Antibody Fv substitutions against ribosomal protein L22

The target is 50S ribosomal protein L22 from Candidatus Berkelbacteria: MKTINITKRYAKIAPRKIRIVGYEIKYLTIEKAQRKLFLIKKYGARILEKMLSNGINILNEKNLEKNDFVISAIRADQGPALKRHIPRSRGRTSPLKKFQSHITIELSKK

The starting Fv, numbered sequentially along each chain: VH: EVQLVESGGGLIQPGGSLRLSCVVSGFTVSNSLMSWIRQAPGKGLEWVSVIPDGGNINYADSVKGRFTISRDSSQNTLYLQMNSLRAEDTAVYYCARTLRIFGAWGQGTLVTVSS VL: DIQMTQSPSPLSASVGDRVTITCQASQDIVFDVNWYQQKPGKAPKLLIHDADDLYAGVPSRFSGSGSGTDFTFTISSLQPEDIATYYCQQHLLFRYTFGGGTKVEIK

The predicted pose of the binder on its target:
């Protein structure tokens, strides 16, 4: 087995917002990716940090060395939207959609 | 086998327009971070524009408002539409996949802007 | 925009010399620097990515180091085929800038 997938479903972030951060860490080693995510001041970085920590735990359970792996893919698929309302003039409200993402991080051996 | 082939360069007068093409094989242009980079004769490298697969398009300040990057996934081709060309736009134009560990570059196409 | 200041601008060295090229960023770019080699009439070639990671197939005499704002590219023992112009390039957050280049020549 040369590939480990980590998935988070229903993440409260739009797919585009995750993909921007994903480009910053794609093809990095896990160590370099963690260093970079720590410094990025975006909510998507916090989500990806947690997902990488879960990936490290999976590697440890399988007795695999994290230094043998790189981030080979980050995918963000659109999940169900959340609906909200915002106040408007004359006492009306208007709908606001909040997008969610199904995020996958793929770790592959060097 | 990864290949990038630029075309569309040539001689044009100031104020004119050209469209550059970069035909790609060996990977999918729509799933890649693609850039145009240029090099004036005898000068250094200058990044022009980038189009990511899911992020914002960016332009160098020197070309913003005049140049437009785009792609056609059905033809696996990257484009650079260059309008209002100036003498300082004279350069060899390279297309490249610029994601960090995929440093694939084309051979370049020469654009000369001269009266 | 992040400026990359590269030095020395031309560099002369003898075969076998240790060659050092530096690049300074105008702000903290973590480790987001690549190093390229360009020979006359050719497209650039990636040598080092992310400050210190050697690109596949690149000879081990090439190396990189640094983080933050100060970065170094080294050729441990200059070979005749290493005559070229070398560029650093920052790649933070979809806006890229190149250093001015260093032409390496044999003395």
């Amino acid at each position: 087995m040369k590939t480990i997938n980590i998935t988070k479903r229903y993440a409260k972030i739009a797919p585009r917002k995750i993909r921007i951060v994903g480009y910053e860490i794609k093809y990095l080693t896990i160590e370099k990716a963690q260093r970079k995510l720590f410094l990025i001041k975006k909510y998507g970085a916090r989500i990806l940090e947690k997902m990488l920590s879960n990936g490290i735990n999976i590697l440890n359970e399988k007795n695999l060395e994290k230094n043998d792996f790189v981030i080979s893919a980050i995918r963000a698929d659109q999940g169900p939207a959340l609906k909200r309302h915002i106040p408007r003039s004359r006492g009306r409200t208007s709908p606001l959609k909040k997008f969610q993402s199904h995020i996958t991080i793929e770790l592959s051996k060097k | 086998e990864v290949q990038l082939v630029e075309s569309g360069g040539g001689l044009i007068q100031p104020g004119g327009s050209l469209r550059l093409s970069c035909v790609v094989s060996g990977f999918t242009v729509s799933n890649s971070l693609m850039s145009w980079i240029r090099q004036a004769p005898g000068k250094g490298l200058e990044w022009v524009s980038v189009i990511p697969d899911g992020g914002n398009i960016n332009y160098a300040d020197s070309v913003k408002g005049r140049f437009t990057i785009s792609r056609d996934s059905s033809q696996n081709t990257l484009y650079l539409q260059m309008n209002s060309l100036r003498a300082e736009d004279t350069a060899v134009y390279y297309c490249a996949r610029t994601l960090r560990i995929f440093g694939a570059w084309g051979q370049g196409t020469l654009v000369t802007v001269s009266s | 925009d992040i400026q990359m200041t590269q030095s020395p601008s031309p560099l002369s060295a003898s075969v076998g010399d240790r060659v050092t090229i530096t690049c300074q960023a105008s702000q903290d770019i973590v480790f987001d620097v690549n190093w390229y080699q360009q020979k006359p009439g050719k497209a650039p070639k990636l040598l080092i990515h992310d400050a210190d990671d050697l690109y596949a197939g690149v000879p081990s005499r090439f190396s990189g180091s640094g983080s933050g704002t100060d970065f170094t590219f080294t050729i441990s023992s200059l070979q005749p085929e290493d005559i070229a112009t070398y560029y650093c390039q920052q790649h933070l957050l979809f806006r890229y800038t190149f250093g001015g280049g260093t032409k390496v020549e044999i003395k």

All structures and binding changes here are computational predictions, unconfirmed by measurement.

Round 1. Heavy-chain Leu33Ile and Arg100Trp, with light-chain Asp52Trp and Phe94Tyr, have a strongly unfavorable predicted effect on binding. In the starting baseline, heavy-chain Arg100 hydrogen-bonds to the backbone of target Tyr23, Glu24 and Lys26, while light-chain Asp52 forms a salt bridge with target Lys32. The other two replaced residues rest against target Tyr23. The variant cannot be placed reliably on the target, and no single substitution can be blamed.

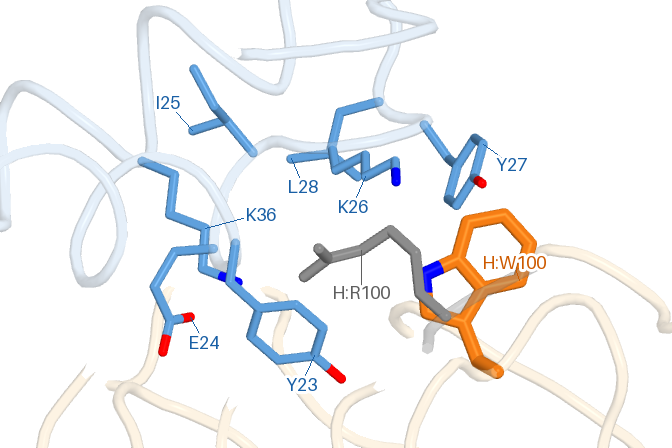
Heavy-chain Arg100Trp, with the old side chain gray, the new one orange, and target residues including Tyr23, Glu24 and Lys26 blue. Throughout, dashed lines are the polar contacts of just the one model drawn; a bond that most other predictions lack is treated as absent in the text.

Round 2. The takeaway for heavy-chain Arg100Tyr is that predicted binding deteriorates. No dependable bound arrangement emerges. Tyrosine probably cannot reproduce the hydrogen bonds that arginine's long, flexible side chain donates to the target backbone.

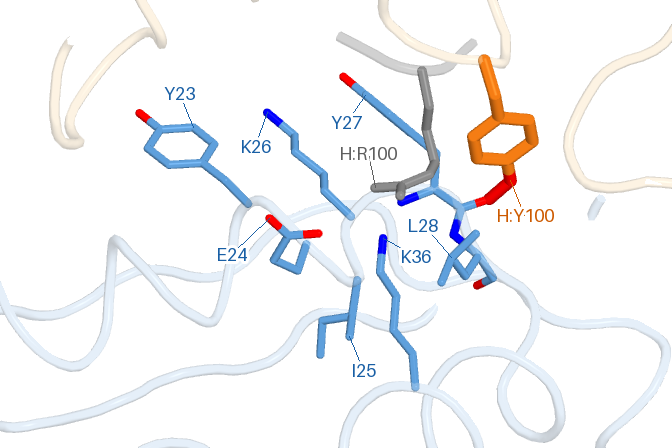
Heavy-chain Arg100Tyr beside target Tyr23 through Leu28 and Lys36.

Round 3. The heavy-chain Phe102Val variant is expected to associate with the target less readily than the baseline. The phenylalanine lies against target Tyr27, which a short valine may fail to reach. This remains an inference, since the variant's placement is uncertain.

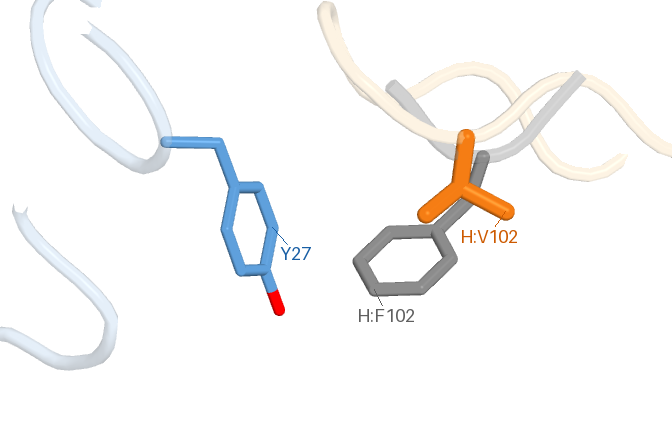
Heavy-chain Phe102Val near target Tyr27, with the variant overlaid on the earlier design's pose.

Round 4. Per the model, heavy-chain Ser32Asn, Pro52Ala and Asn56Glu, with light-chain Asp32Ser, probably boost affinity. Heavy-chain Asn56 only hydrogen-bonds to target Arg16, whereas the glutamate lies along target Arg16, Arg19, Ile20 and Tyr23, forming a salt bridge with Arg19 and a hydrogen bond with Tyr23. Light-chain Ser32 trades a salt bridge to target Lys36 for a hydrogen bond and removes a negative charge beside target Glu24. Heavy-chain Ala52 still touches target Tyr23, and heavy-chain Asn32 makes no lasting contact. Better charge matching is a plausible cause, though no substitution is isolated. All four enter the baseline.

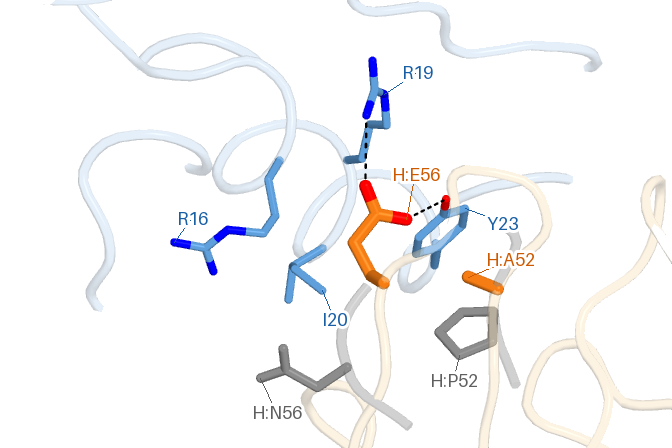
Heavy-chain Asn56Glu and Pro52Ala with target Arg16, Arg19, Ile20 and Tyr23.

Round 5. With heavy-chain Glu56Val and light-chain Val30Phe, predicted affinity is lower than the baseline's. The new valine touches only target Ile20, giving up the salt bridge to Arg19 and the hydrogen bond to Tyr23. The phenylalanine keeps target Leu39 but loses Arg35. Either change could contribute.

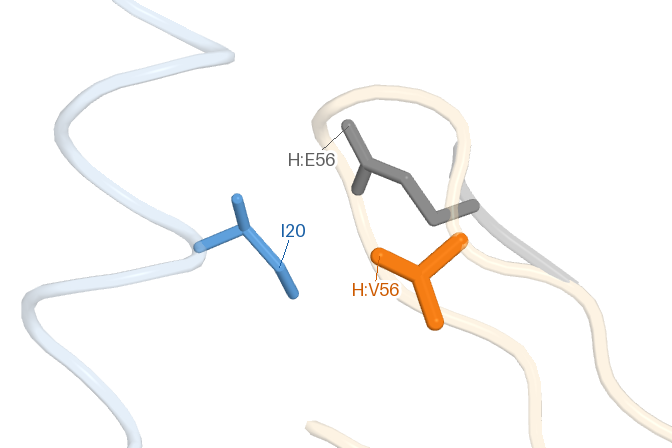
Heavy-chain Glu56Val near target Ile20, with the old binder overlaid on the new pose.

Round 6. The computed effect of light-chain Ser32His on binding is strongly unfavorable. The baseline serine hydrogen-bonds to target Lys36, while the variant yields no trustworthy complex. An imidazole ring may be too bulky for this site.

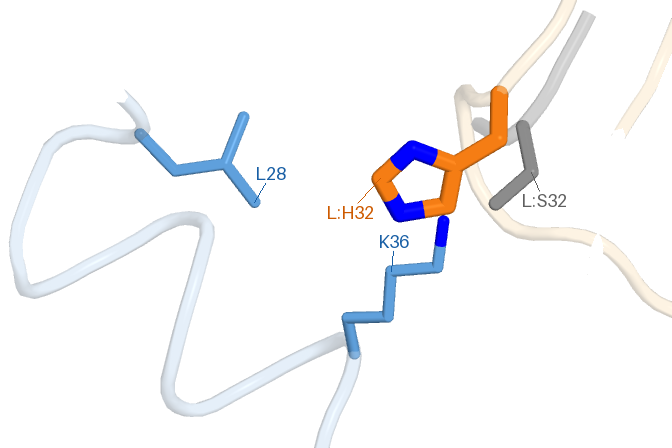
Light-chain Ser32His with target Leu28 and Lys36.

Round 7. For light-chain Ser32Tyr, the takeaway is that predicted binding deteriorates sharply. Again the Fv has no reliable placement. Tyrosine offers a hydroxyl, as serine does, but carries it on a large ring, which strengthens the suspicion that space near target Lys36 is limited.

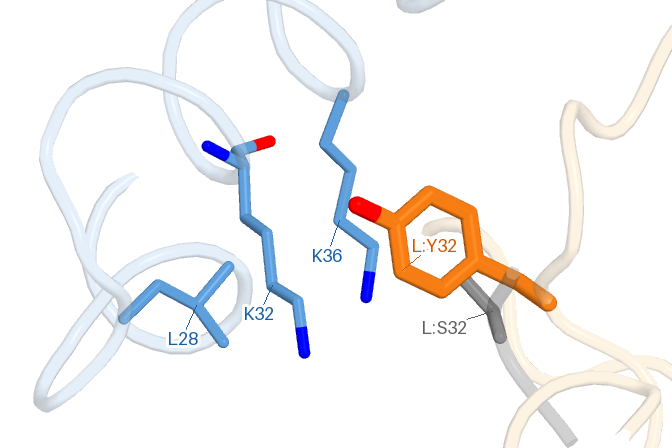
Light-chain Ser32Tyr with target Leu28, Lys32 and Lys36.

Round 8. A variant carrying heavy-chain Ala52Leu, Glu56Asn and Thr98Ser, plus light-chain Ser32Asp, is predicted to associate far less readily than the baseline. Two of these reverse changes from round 4: heavy-chain Asn56 gives up the salt bridge to target Arg19, and light-chain Asp32 puts a negative charge back beside target Glu24, despite regaining its bridge to Lys36. Heavy-chain Leu52 reaches target Ile20 as well as Tyr23, and heavy-chain Ser98 has no stable contact. The reversions are plausible causes, but the other changes may contribute.

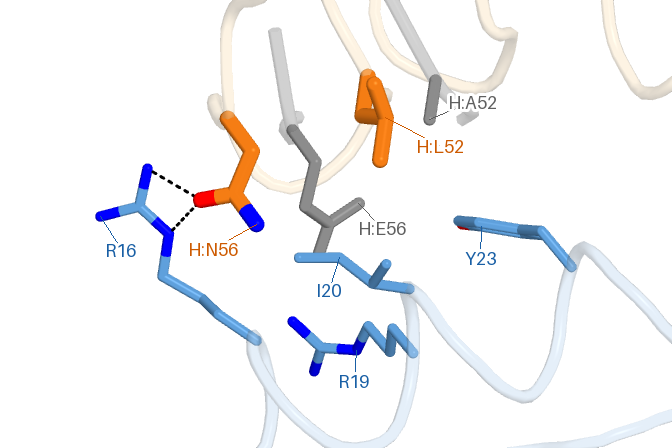
Heavy-chain Glu56Asn and Ala52Leu with target Arg16, Arg19, Ile20 and Tyr23.

Round 9. According to the model, light-chain Asp53Glu probably raises affinity. Both acids form a salt bridge with target Lys32. Meanwhile, light-chain Asp52 loses its own bridge to that lysine, and light-chain Leu92 eases away from target Lys36. Glutamate's extra reach may improve the geometry, but the contacts do not explain the gain. Glu53 joins the baseline.

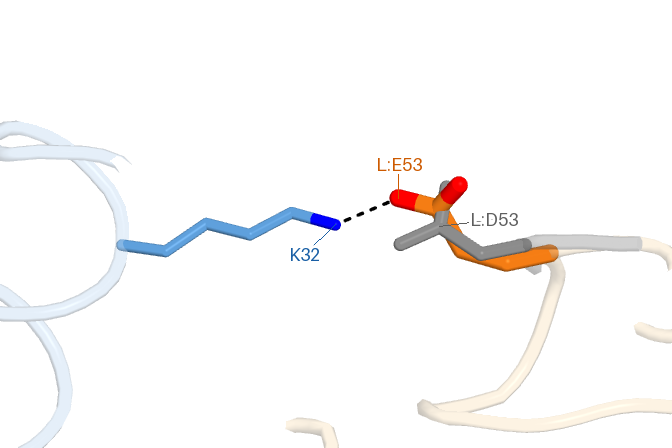
Light-chain Asp53Glu with target Lys32.

Round 10. For heavy-chain Leu33Ile and Leu99Lys with light-chain Leu92Gln and Leu93Ile, modelled affinity is lower than the baseline's. Heavy-chain Ile33 stays against target Tyr23, but heavy-chain Lys99 leaves that ring and keeps only target Tyr27. Light-chain Gln92 merely grazes target Leu39, and light-chain Ile93 loses target Ile40 while retaining its backbone hydrogen bond to Glu24. The combined loss of hydrophobic packing may outweigh the polar contacts regained at target Lys32.

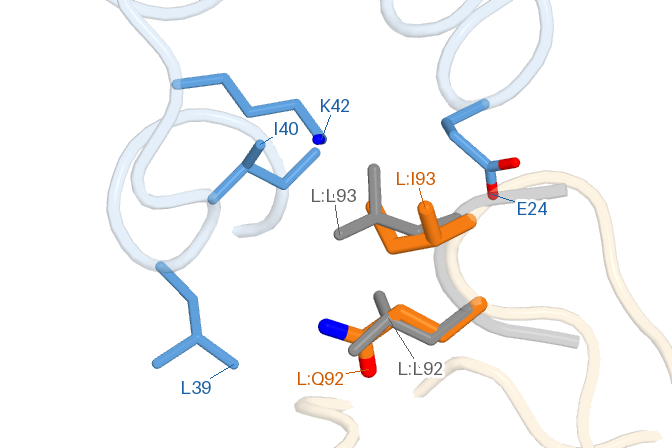
Light-chain Leu93Ile and Leu92Gln with target Glu24, Leu39, Ile40 and Lys42.

Round 11. Heavy-chain Leu33Tyr has a strongly unfavorable effect on predicted binding. Tyrosine still meets target Tyr23, but heavy-chain Gly54 loses its backbone hydrogen bond to that residue, and heavy-chain Glu56 leaves target Ile20. The larger ring may displace the neighboring CDR-H2 loop. A new backbone hydrogen bond from heavy-chain Ile57 to target Arg16 apparently does not compensate.

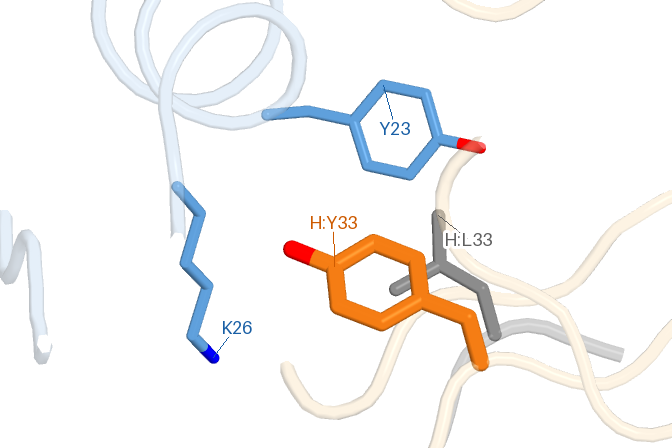
Heavy-chain Leu33Tyr with target Tyr23 and Lys26.

Round 12. The takeaway for light-chain Ile29Leu is that predicted binding holds steady. Isoleucine only brushes target Leu39 and leucine makes no persistent contact, so little seems to be at stake. The baseline keeps isoleucine.

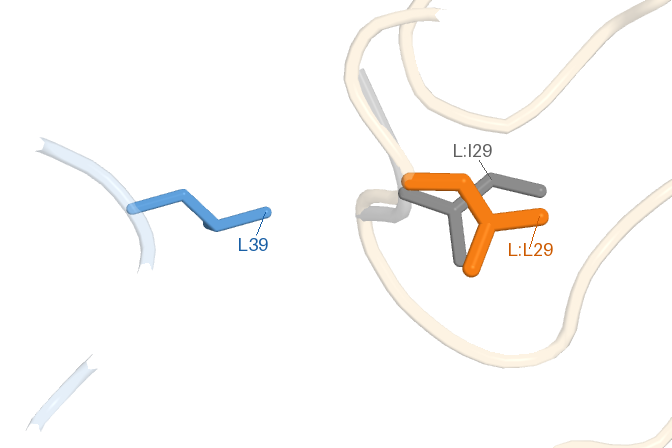
Light-chain Ile29Leu near target Leu39.

Round 13. With heavy-chain Arg100Glu and light-chain Phe31Glu, the Fv is expected to associate less readily than the baseline. Heavy-chain Glu100 cannot donate arginine's hydrogen bonds to the target backbone and makes no stable contact. Light-chain Glu31 forms salt bridges with target Lys32 and Arg35, but sacrifices the ring's packing across Leu28, Lys32, Arg35 and Lys36. The new charge pairs seem insufficient to cover the combined losses.

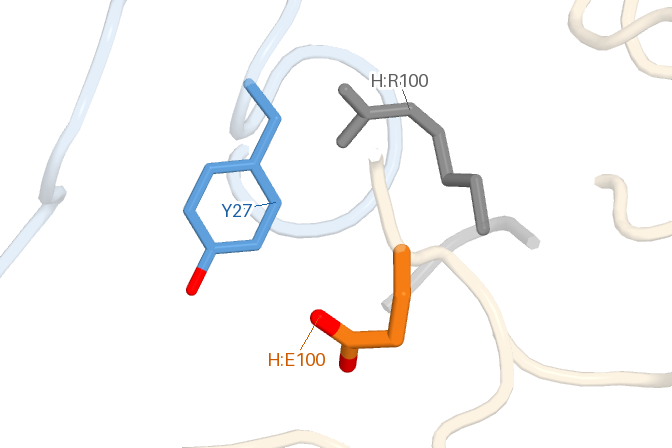
Heavy-chain Arg100Glu near target Tyr27, with the old binder overlaid on the new pose.

Round 14. Per the model, heavy-chain Arg100Tyr with light-chain Asp28Val probably lowers affinity. The tyrosine only skims target Tyr23 and makes none of arginine's hydrogen bonds, while the valine loses aspartate's contact with target Leu39. New light-chain polar contacts appear elsewhere, but round 2 suggests that losing the arginine could alone account for a decline.

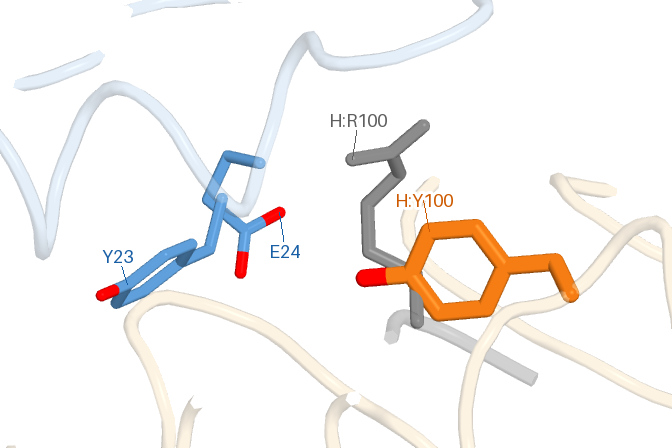
Heavy-chain Arg100Tyr near target Tyr23 and Glu24, with the old binder overlaid on the new pose.

Round 15. For heavy-chain Ile101Tyr with light-chain Phe94Met, predicted affinity is higher than the baseline's. Neither residue at heavy-chain position 101 engages the target consistently. Methionine keeps target Tyr23 but releases Ile20. Light-chain Leu93 now reaches target Ile20 and Val21, light-chain His91 hydrogen-bonds to target Glu24, and heavy-chain Arg100 no longer sits close to the like charge of target Lys36. Flexible methionine may let CDR-L3 settle better, although an indirect effect of the tyrosine is also possible. Both substitutions enter the baseline.

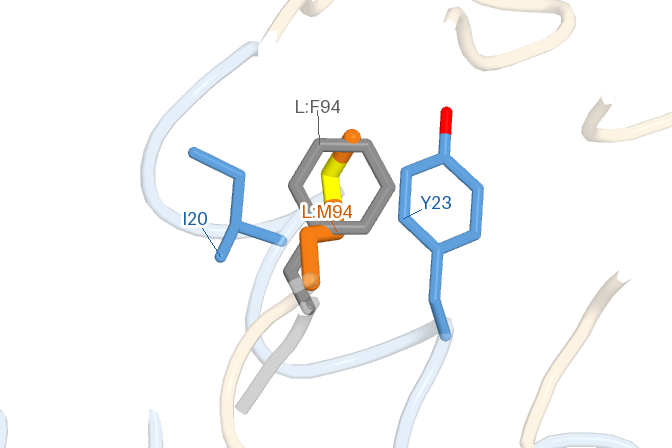
Light-chain Phe94Met with target Ile20 and Tyr23.

Round 16. Heavy-chain Leu33His, with light-chain Asp52Ala, Leu92Gln and Leu93Gly, has an unfavorable computed effect on binding. Glycine preserves the backbone hydrogen bond to target Glu24 but has no side chain to cover target Ile20, Val21, Ile40 and Lys42. Histidine still meets target Tyr23, and the other two positions have only marginal contacts to lose. The missing light-chain Leu93 is the likeliest cause, though it is not tested alone.

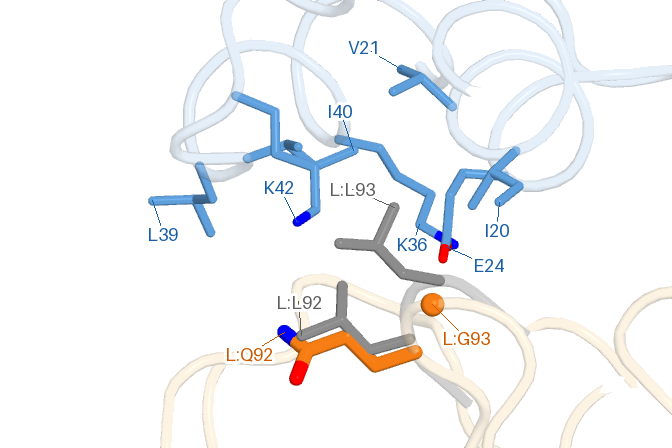
Light-chain Leu93Gly and Leu92Gln with target residues including Ile20, Val21, Glu24, Ile40 and Lys42.

Round 17. For heavy-chain Leu99Met, the takeaway is that modelled binding holds steady. Methionine keeps target Tyr27 and loses Tyr23, which suggests that this particular contact with Tyr23 is dispensable. The baseline retains leucine.

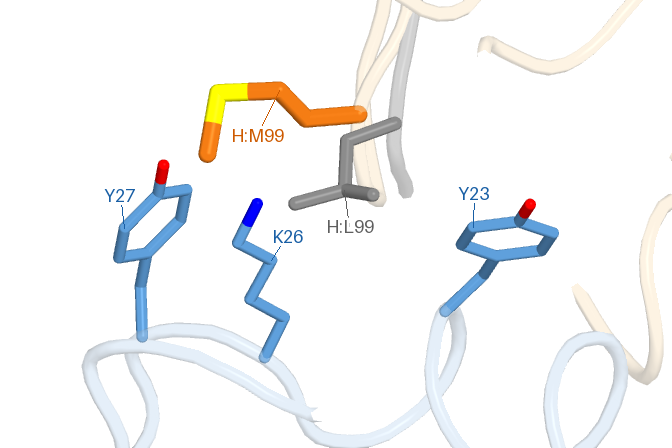
Heavy-chain Leu99Met with target Tyr23, Lys26 and Tyr27.

Round 18. The light-chain Asp50Val variant is predicted to associate about as readily as the baseline. Aspartate hardly reaches target Leu28 and Lys32, whereas valine rests against Lys32. However, light-chain Glu53 loses its salt bridge to that lysine, and some packing on target Tyr23 and Lys36 disappears. The gains and losses may cancel, and the substitution is not kept.

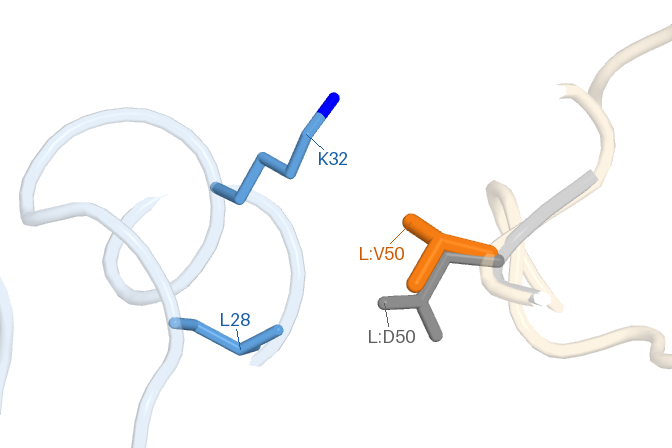
Light-chain Asp50Val with target Leu28 and Lys32.

The best design overall is the baseline set in round 15, with a confidently modelled interface and far better predicted binding than the start. It carries heavy-chain Ser32Asn, Pro52Ala, Asn56Glu and Ile101Tyr, and light-chain Asp32Ser, Asp53Glu and Phe94Met.

Its sequence: VH: EVQLVESGGGLIQPGGSLRLSCVVSGFTVSNNLMSWIRQAPGKGLEWVSVIADGGEINYADSVKGRFTISRDSSQNTLYLQMNSLRAEDTAVYYCARTLRYFGAWGQGTLVTVSS VL: DIQMTQSPSPLSASVGDRVTITCQASQDIVFSVNWYQQKPGKAPKLLIHDADELYAGVPSRFSGSGSGTDFTFTISSLQPEDIATYYCQQHLLMRYTFGGGTKVEIK

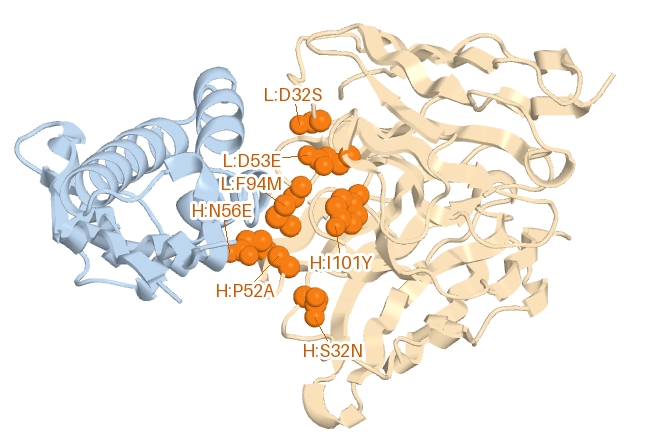
The whole final complex, with the target pale blue, the binder pale orange, and side chains that differ from the start as orange spheres.

The predictions favor a binder that surrounds target Tyr23 with small or aliphatic side chains: heavy-chain Leu33 and Ala52, and light-chain Met94. On the heavy chain, they also favor Glu56 to pair with target Arg19, Arg100 to hydrogen-bond to the target backbone, phenylalanine over valine at 102, and leucine or methionine at 99 against target Tyr27.

On the light chain, they favor aromatic Phe31 across target Leu28 and the nearby basic side chains, small polar Ser32 at target Lys36, Glu53 at target Lys32, and Leu93 on the hydrophobic patch of target Ile20, Val21 and Ile40. Several of these preferences, including heavy-chain Glu56 and light-chain Phe31, Leu93 and Met94, rest only on combined substitutions.

The predictions most clearly disfavor rings at light-chain position 32, tyrosine at heavy-chain position 33, and replacing heavy-chain Arg100. More tentatively, they argue against placing an acid beside target Glu24 or trading hydrophobic packing for polar side chains.